# Shaping a minibinder for a polyisoprenoid-binding protein

The target is a polyisoprenoid-binding protein from Gammaproteobacteria.

Target sequence: MKKLIAAAILAAAAPLVSAADYTFDKVHTQILFSVSHMGFSNSNGAFVDFDGSFSFDEKDYSKSKVEVTIDTKSIDMNDATWNDHMMSEKWFNVAKFPTMMFKSKSVKKTGDKMFDVMGDLTLKGVTKSVTLKTKLNKVGTQMGKEKAGFSATATIDRTTFGMDTFAPMIGAEIPIRIEVEGVKK

Starting binder: GDEEDDEAAMIRVHREMIEILREFLAGPGDGSRRDSRQRRRIRRDLRRLERVDRAGEDAVIRYVRRNPDYFDAFVDFFPFEDPAYRRYAERRRQ

Here is the predicted structure of the unmutated complex.
Amino acid sequence: MKKLIAAAILAAAAPLVSAADYTFDKVHTQILFSVSHMGFSNSNGAFVDFDGSFSFDEKDYSKSKVEVTIDTKSIDMNDATWNDHMMSEKWFNVAKFPTMMFKSKSVKKTGDKMFDVMGDLTLKGVTKSVTLKTKLNKVGTQMGKEKAGFSATATIDRTTFGMDTFAPMIGAEIPIRIEVEGVKK
Amino acid sequence: GDEEDDEAAMIRVHREMIEILREFLAGPGDGSRRDSRQRRRIRRDLRRLERVDRAGEDAVIRYVRRNPDYFDAFVDFFPFEDPAYRRYAERRRQ
């Protein structure tokens, strides 16, 4: 009886479950933003080349984290002339700053399937805290692999990163919308 | 020749930028602190452009030549048409 109790205690000493690691499904992950053009319209843009990973804990969101590196020359404003300007010195200055980066610092549950990802955005060499207001859409299995899907929003002021050309006629406030599908490693 | 046409276009684009900034500042703001900060920045840029304008056409030409990305973007982003400036910008990129 004492030996069975000791063996049961050792067998029951499974490690505490940690956050699961995911890679991005790049086809079904989108980093989108919009910018006001003189108040007449909102021009939509995307960054189509990025890399990174995240960990997600469905039972305790606070154990989750994300790191993303975005290729700044992958900006797509759906216009070749706008794309060229965005890459230039007064905008993203892609020759000097080929990447921008987001690294999470903390994750806080805010509601059912809702959480805030607080982290540092580095853009044009300037680092500012940004909060991604995030919704867990689904955790499920596809083709034998566990997947997780999220939607997130944020708003930044581009002028605080030193990108102030034509602000606010070309809007300073930049709404960001992110759609994510991750595949569990 | 082409140089004189280019220089005339630079002066026109610089002048039009002044007028667009003046028109923007004459319009209403939205009352927010962010709008107020941005309008102060636009006023600062306008004062710089006006100072260059008062210094004469040669100063304007030098200023436009030293800031090609700024004026190229202006012509492409705002409802202003200057084919001579666009030809100048295209030749410069070659």

All structures and binding effects here are computed rather than measured, and only experiments could confirm them.

## Helix 2 and the target's Pro168 loop

Round 1. In the binder, Met17 grazes target Phe166, while Ile42 rests on target Ala167 and Pro168. What does M17L/I42L do?

Prediction: The pair is predicted to stabilize the complex and becomes the running best. Leu17 still only grazes Phe166, while Leu42 meets target Met169. Leucine's shape may suit this nonpolar loop, but neither edit is tested alone.

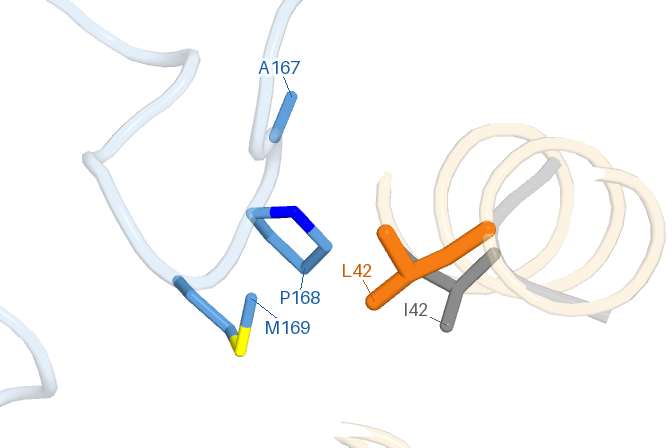
I42L beside target Ala167, Pro168 and Met169, with the old side chain gray, the new one orange and target residues blue. Only one of the repeated predictions is pictured each time, with dashes for its possible hydrogen bonds; the text follows the consensus of the predictions, so the two can differ.

Round 2. What follows from Q38S/L42A, which shortens binder Gln38, against target Pro168 and Ala172, and Leu42, against target Met169?

Prediction: Predicted binding is stronger, and both edits carry forward. Ser38 keeps Pro168, and Ala42 only skims the loop. Binder Phe24 and Arg34 gain packing against target Met38 and Glu173, respectively, so smaller side chains may let their neighbors settle closer.

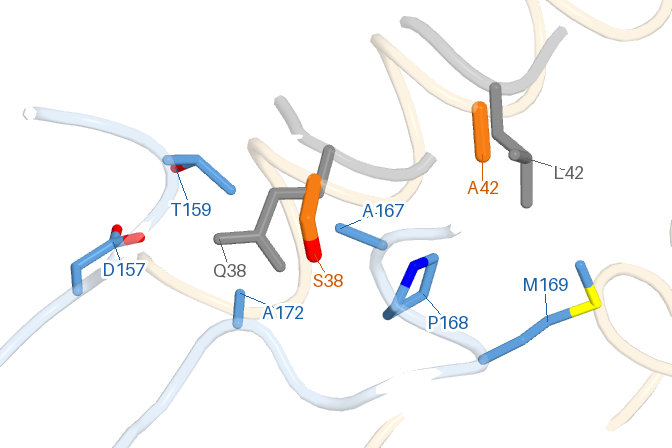
Q38S/L42A near target Ala167, Pro168, Met169 and Ala172.

## The aromatic cluster and the polar contacts

Round 3. Binder Arg41 forms a salt bridge with target Asp164. Binder Phe77, on helix 4, sits among target Trp82, His85, Met86, Trp91 and Phe166, its backbone hydrogen-bonded to target His37. How does R41N/F77D fare?

Prediction: Predicted binding is far weaker, and the edits are dropped. No reliable bound arrangement emerges. Burying a charge among aromatic rings is probably costly, though removing the salt bridge may also matter.

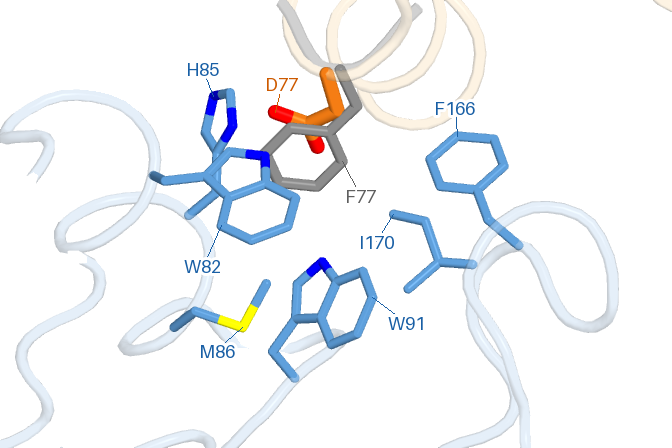
F77D with target Trp82, His85, Trp91 and Phe166.

Round 4. Binder Leu21 touches target Met169, Arg34 lies against target Asp157 and pairs with Glu173, and Asp76 contacts target Thr81 and hydrogen-bonds to His85. What happens with L21Q/R34L/D76G?

Prediction: The trio is predicted to destabilize the complex and is set aside. Gln21 keeps Met169, and Leu34 lies against target Asp157, Ala172 and Glu173. Gly76 loses the hydrogen bond, and binder Ala73 leaves target Phe166. Glycine may loosen helix 4, but its share of the loss is unknown.

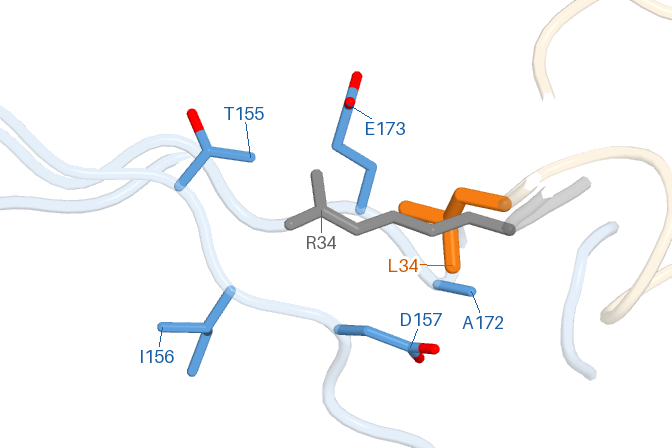
R34L beside target Asp157, Ala172 and Glu173.

Round 5. Binder Phe77 occupies the target's aromatic cluster, touching His85 among others. What does F77W do on its own?

Prediction: Tryptophan is predicted to destabilize the complex greatly, so phenylalanine stays. Trp77 keeps the backbone bond and most neighbors but loses His85. The double ring may be too bulky, although the contacts change little for so large an effect.

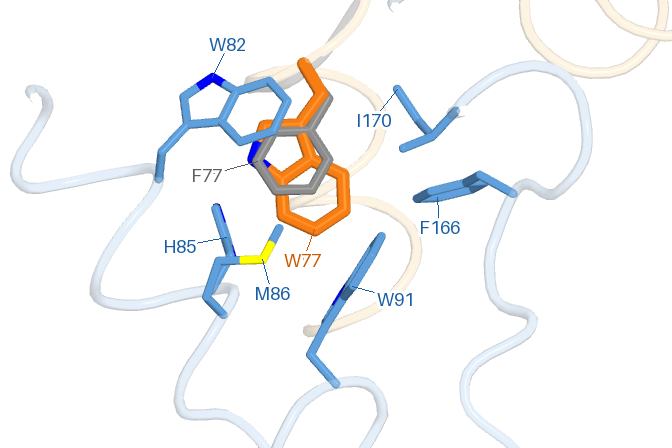
F77W among target Trp82, His85, Met86, Trp91 and Phe166.

Round 6. Binder Phe74 leans on target Phe166, which Phe77 also touches within the cluster. How does F74Y/F77M compare?

Prediction: Predicted binding is weaker, and the running best is unchanged. Tyr74 keeps Phe166, while Met77 holds the backbone bond and the cluster apart from target Met86. Either the added hydroxyl or the lost ring could be responsible.

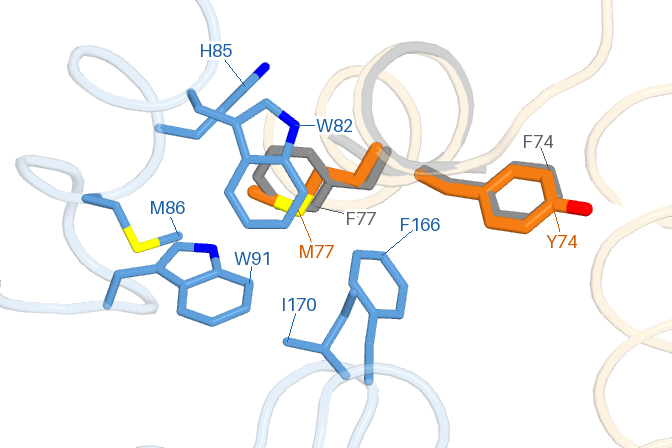
F74Y/F77M with target Trp82, Met86 and Phe166.

## Helix 2 near the target's acidic strands

Round 7. Binder Arg34 lies across target Asp157 and Glu173, forming a salt bridge with the latter. What is the effect of R34V?

Prediction: Valine is predicted to stabilize the complex and joins the running best. It gives up the salt bridge, still touches both acids and adds target Ala172. A compact side chain may fit here without the cost of immobilizing a long, flexible arginine.

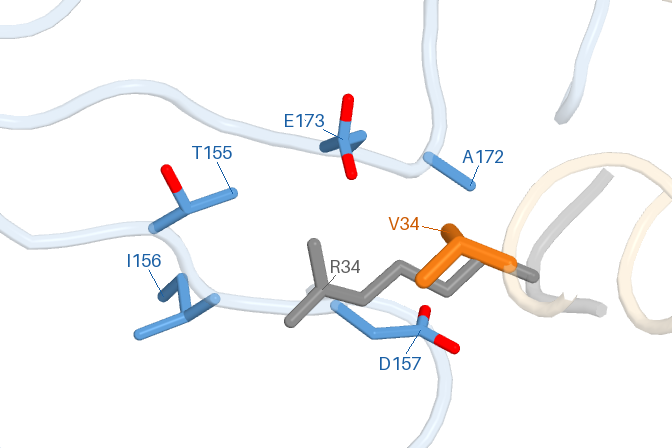
R34V beside target Asp157, Ala172 and Glu173.

Round 8. Binder Ser38 now brushes target Ala167, Pro168 and Ala172. What comes of S38N?

Prediction: Predicted binding weakens, so serine remains. Asn38 rests on Pro168, but binder Val34 loses target Asp157 and Ala172. The larger side chain may prop this part of helix 2 away from the surface.

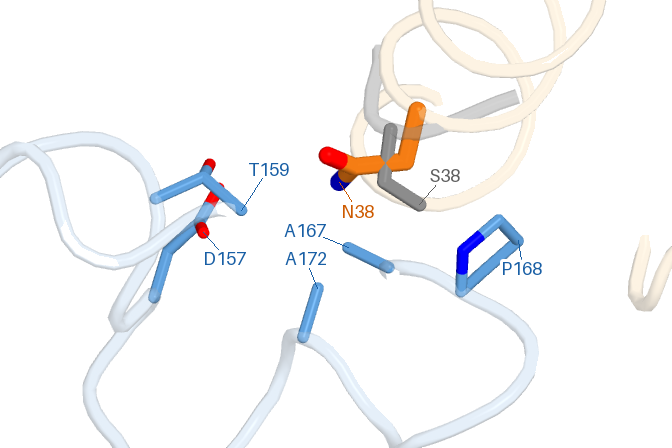
S38N near target Asp157, Pro168 and Ala172.

## Helix 4 around the target's Phe166

Round 9. Binder Phe77 still contacts target Trp82, His85, Met86, Trp91 and Phe166. How does F77M fare alone?

Prediction: Predicted binding is stronger, and Met77 is kept. It retains the backbone bond to target His37 and all those neighbors except Met86. A flexible, sulfur-containing chain may adapt well to the rings. This points to Tyr74 as the liability in round 6, although position 34 has also changed since.

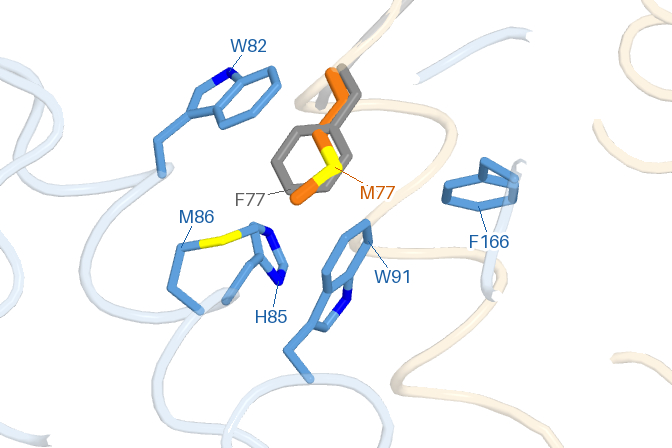
F77M among target Trp82, His85, Met86, Trp91 and Phe166.

Round 10. What about R37K/M77Y, where binder Arg37 forms a salt bridge with target Asp157 and Met77 fills the aromatic cluster?

Prediction: The pair is predicted to destabilize the complex severely and is discarded. The binder cannot be placed with confidence, so its new contacts are unknown. Tyrosine's rigid ring and hydroxyl may fit poorly, but this round cannot separate the edits.

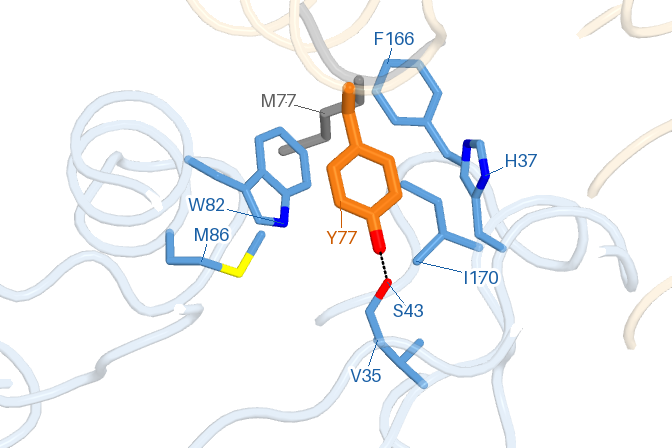
M77Y with target His37, Trp82, Met86 and Phe166.

Round 11. Binder Ala73 touches target His85 and Phe166, and binder Phe74 also meets Phe166. What does A73I/F74A do?

Prediction: Predicted binding is much weaker, and neither edit stays. Both new residues touch Phe166, but position 73 loses His85. Binder Tyr70 and Met77 lose target Thr165 and Phe166, respectively, and binder Asp69 nears the like-charged target Glu89. Redistributing bulk probably disturbs how helix 4 sits.

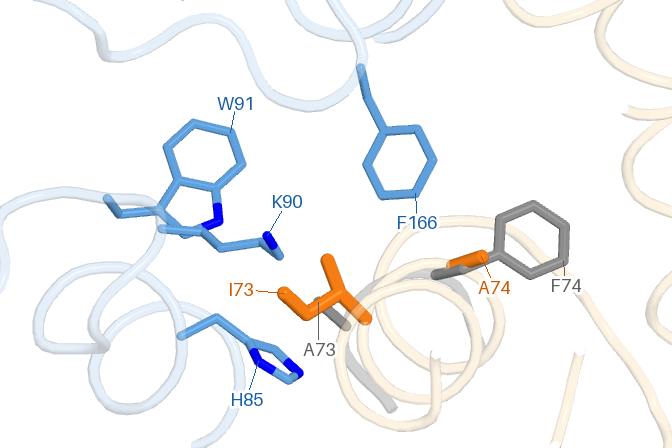
A73I/F74A near target His85, Trp91 and Phe166.

## The rim and center of the interface

Round 12. Binder Phe24 covers target Met38, Pro168 and Met169, Arg39 touches Pro168, and Arg41 now hydrogen-bonds to target Thr159. What results from F24Y/R39V/R41Q?

Prediction: Together they are predicted to destabilize the complex and are left behind. Tyr24 loses Met38, Val39 hardly reaches Pro168, and Gln41 trades its hydrogen bond for contact with target Asp164. Binder Val34 also loses its packing, so the cost may be spread over several sites.

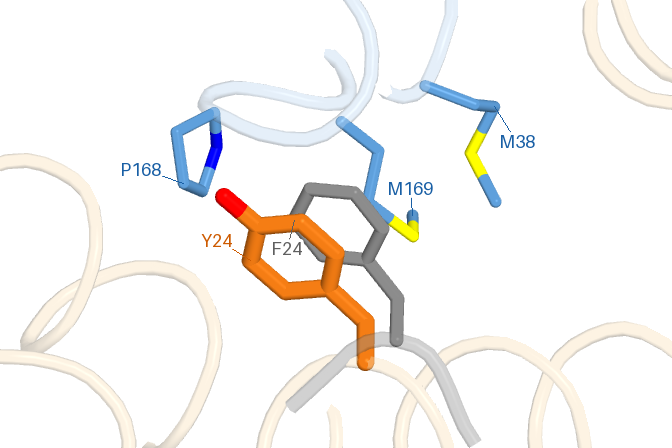
F24Y beside target Met38, Pro168 and Met169.

Round 13. Binder Arg37 pairs with target Asp157. What does R37K do by itself?

Prediction: Predicted binding is essentially unchanged, and arginine stays. Lys37 only skims target Asp157, Thr159 and Thr160, while binder Arg41 regains its salt bridge with target Asp164, perhaps compensating. Tyr77 therefore looks like the main problem in round 10.

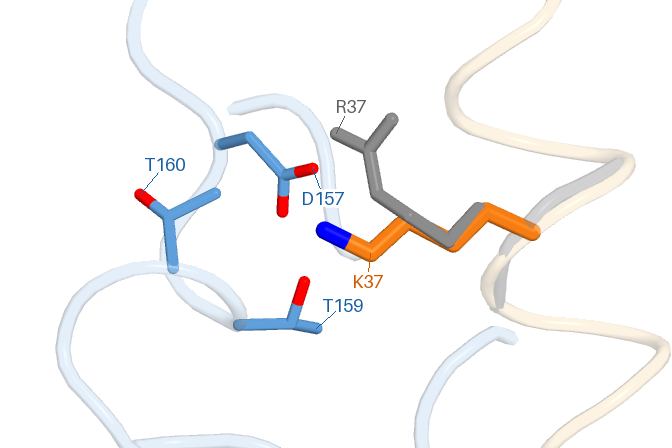
R37K near target Asp157, Thr159 and Thr160.

Round 14. Binder Met77 reaches target Trp82, His85, Trp91 and Phe166. How does the complex respond to M77V?

Prediction: Predicted binding becomes far weaker, so methionine is retained. Val77 keeps the backbone bond but lies against only target Trp82 and Ile170. A short, branched side chain apparently cannot span the cluster, even though it is hydrophobic.

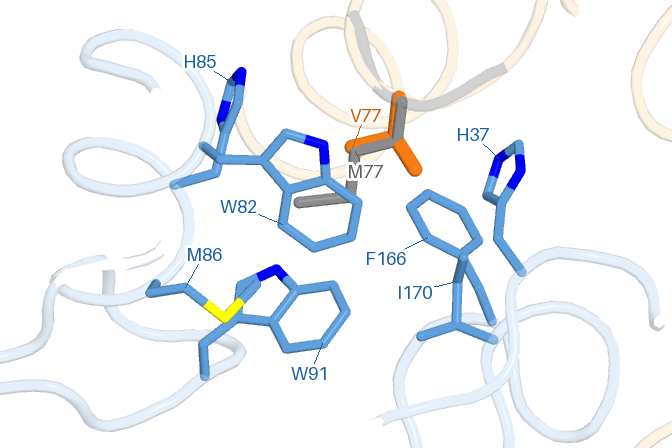
M77V with target Trp82, His85, Trp91, Phe166 and Ile170.

Round 15. Binder Asp35 makes only glancing contact with target Pro168. What changes with D35L?

Prediction: Leucine is predicted to destabilize the complex and is not adopted. It settles against Pro168, and binder Ile20 and Arg41 gain contact with target Met169 and Asp164, respectively. These added contacts do not explain the result.

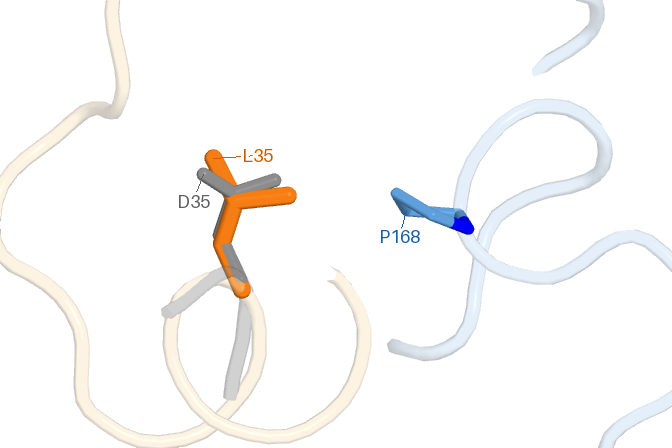
D35L beside target Pro168.

## The surface from the target's His85 to Met169

Round 16. Binder Ala73 touches target His85 and Phe166, Asp76 hydrogen-bonds to His85, and Met77 sits in the cluster. How does A73T/D76W/M77W fare?

Prediction: The set is predicted to destabilize the complex greatly and is rejected. No dependable binding geometry emerges. Crowding is plausible, given tryptophan's showing in round 5, and Asp76's hydrogen-bonding carboxylate is gone too.

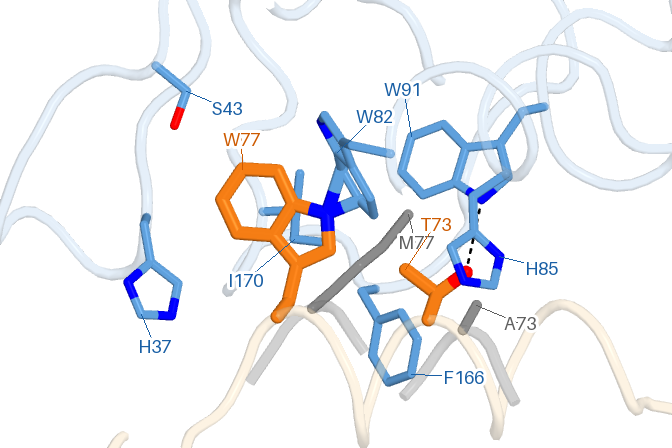
A73T/M77W near target Trp82, His85, Trp91 and Phe166.

Round 17. Binder Leu21 meets target Met169, and binder Phe78 nestles among target Met38, Phe166, Met169 and Ile170. What follows from L21E/F78R?

Prediction: Predicted binding is much weaker, leaving the running best as it is. The binder shifts: Glu21 still meets Met169, but Arg78 keeps only Met38. Charged groups probably suit this oily patch poorly, though neither edit can be blamed alone.

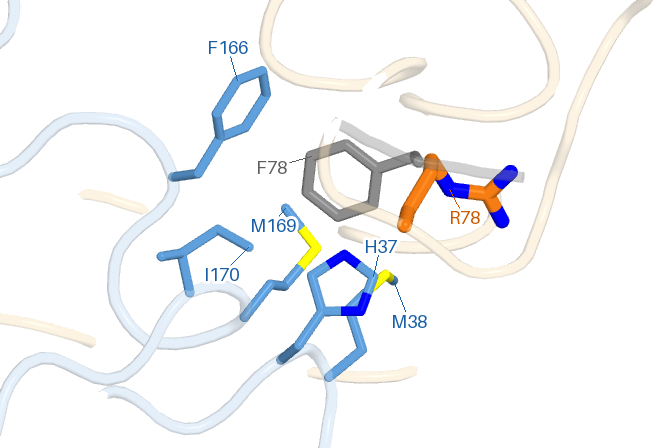
F78R with target Met38, Phe166, Met169 and Ile170.

Round 18. Binder Leu21 rests on target Met169, Ala42 skims target Ala167 and Pro168, and the binder's loop residue Phe80 has no lasting target contact. What does L21M/A42L/F80V do?

Prediction: The combination is predicted to stabilize the complex and becomes the running best. Met21 keeps Met169, Leu42 covers Pro168 and Met169, and Val80 makes no steady contact. Binder Arg41 switches from target Thr159 to a salt bridge with Asp164, while Met77 loses target Phe166. Fuller coverage of the loop may help, which hints that round 2 owes its gain to Ser38, but neither round isolates an edit.

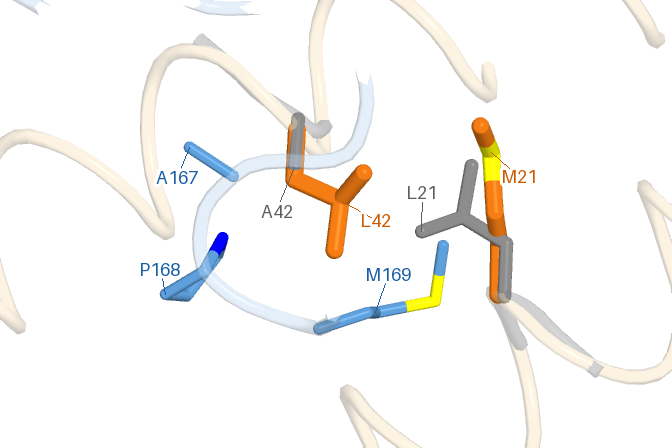
L21M/A42L beside target Ala167, Pro168 and Met169.

## The whole interface

The round 18 design ranks best overall, with a confidently modelled interface and far stronger predicted binding than the start. It carries M17L/L21M/R34V/Q38S/I42L/F77M/F80V.

Best design: GDEEDDEAAMIRVHRELIEIMREFLAGPGDGSRVDSRSRRRLRRDLRRLERVDRAGEDAVIRYVRRNPDYFDAFVDMFPVEDPAYRRYAERRRQ

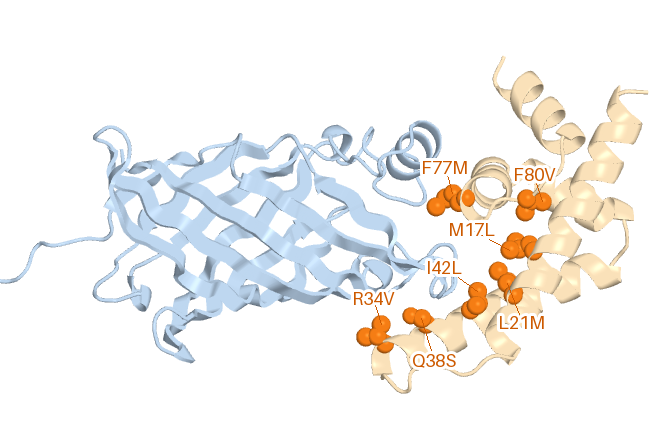
The final complex, with the target pale blue, the binder pale orange and side chains that differ from the start as orange spheres.

What does this target want from a binder? The predictions favor a hydrophobic center carried by helix 4. Binder position 77 does best with methionine, followed by phenylalanine, reaching target Trp82, His85 and Trp91 while its backbone bonds to His37. Binder Tyr70, Ala73, Phe74 and Phe78 surround target Phe166, and Asp76 hydrogen-bonds to target His85.

Around that center, the favored design lays nonpolar residues 21, 24 and 42 over target Pro168 and Met169, although the evidence comes from combined edits. Single edits favor compact valine at binder position 34 and small serine at 38. Binder Arg37 and Arg41 pair with target acids, but the salt bridge at 37 appears dispensable.

The predictions argue against tryptophan, valine and probably tyrosine or aspartate at binder position 77, asparagine at 38 and leucine at 35. Less directly, they disfavor charges at 21 and 78, glycine at 76 and replacing Phe74. A side chain's fit appears to matter more than simply adding contacts.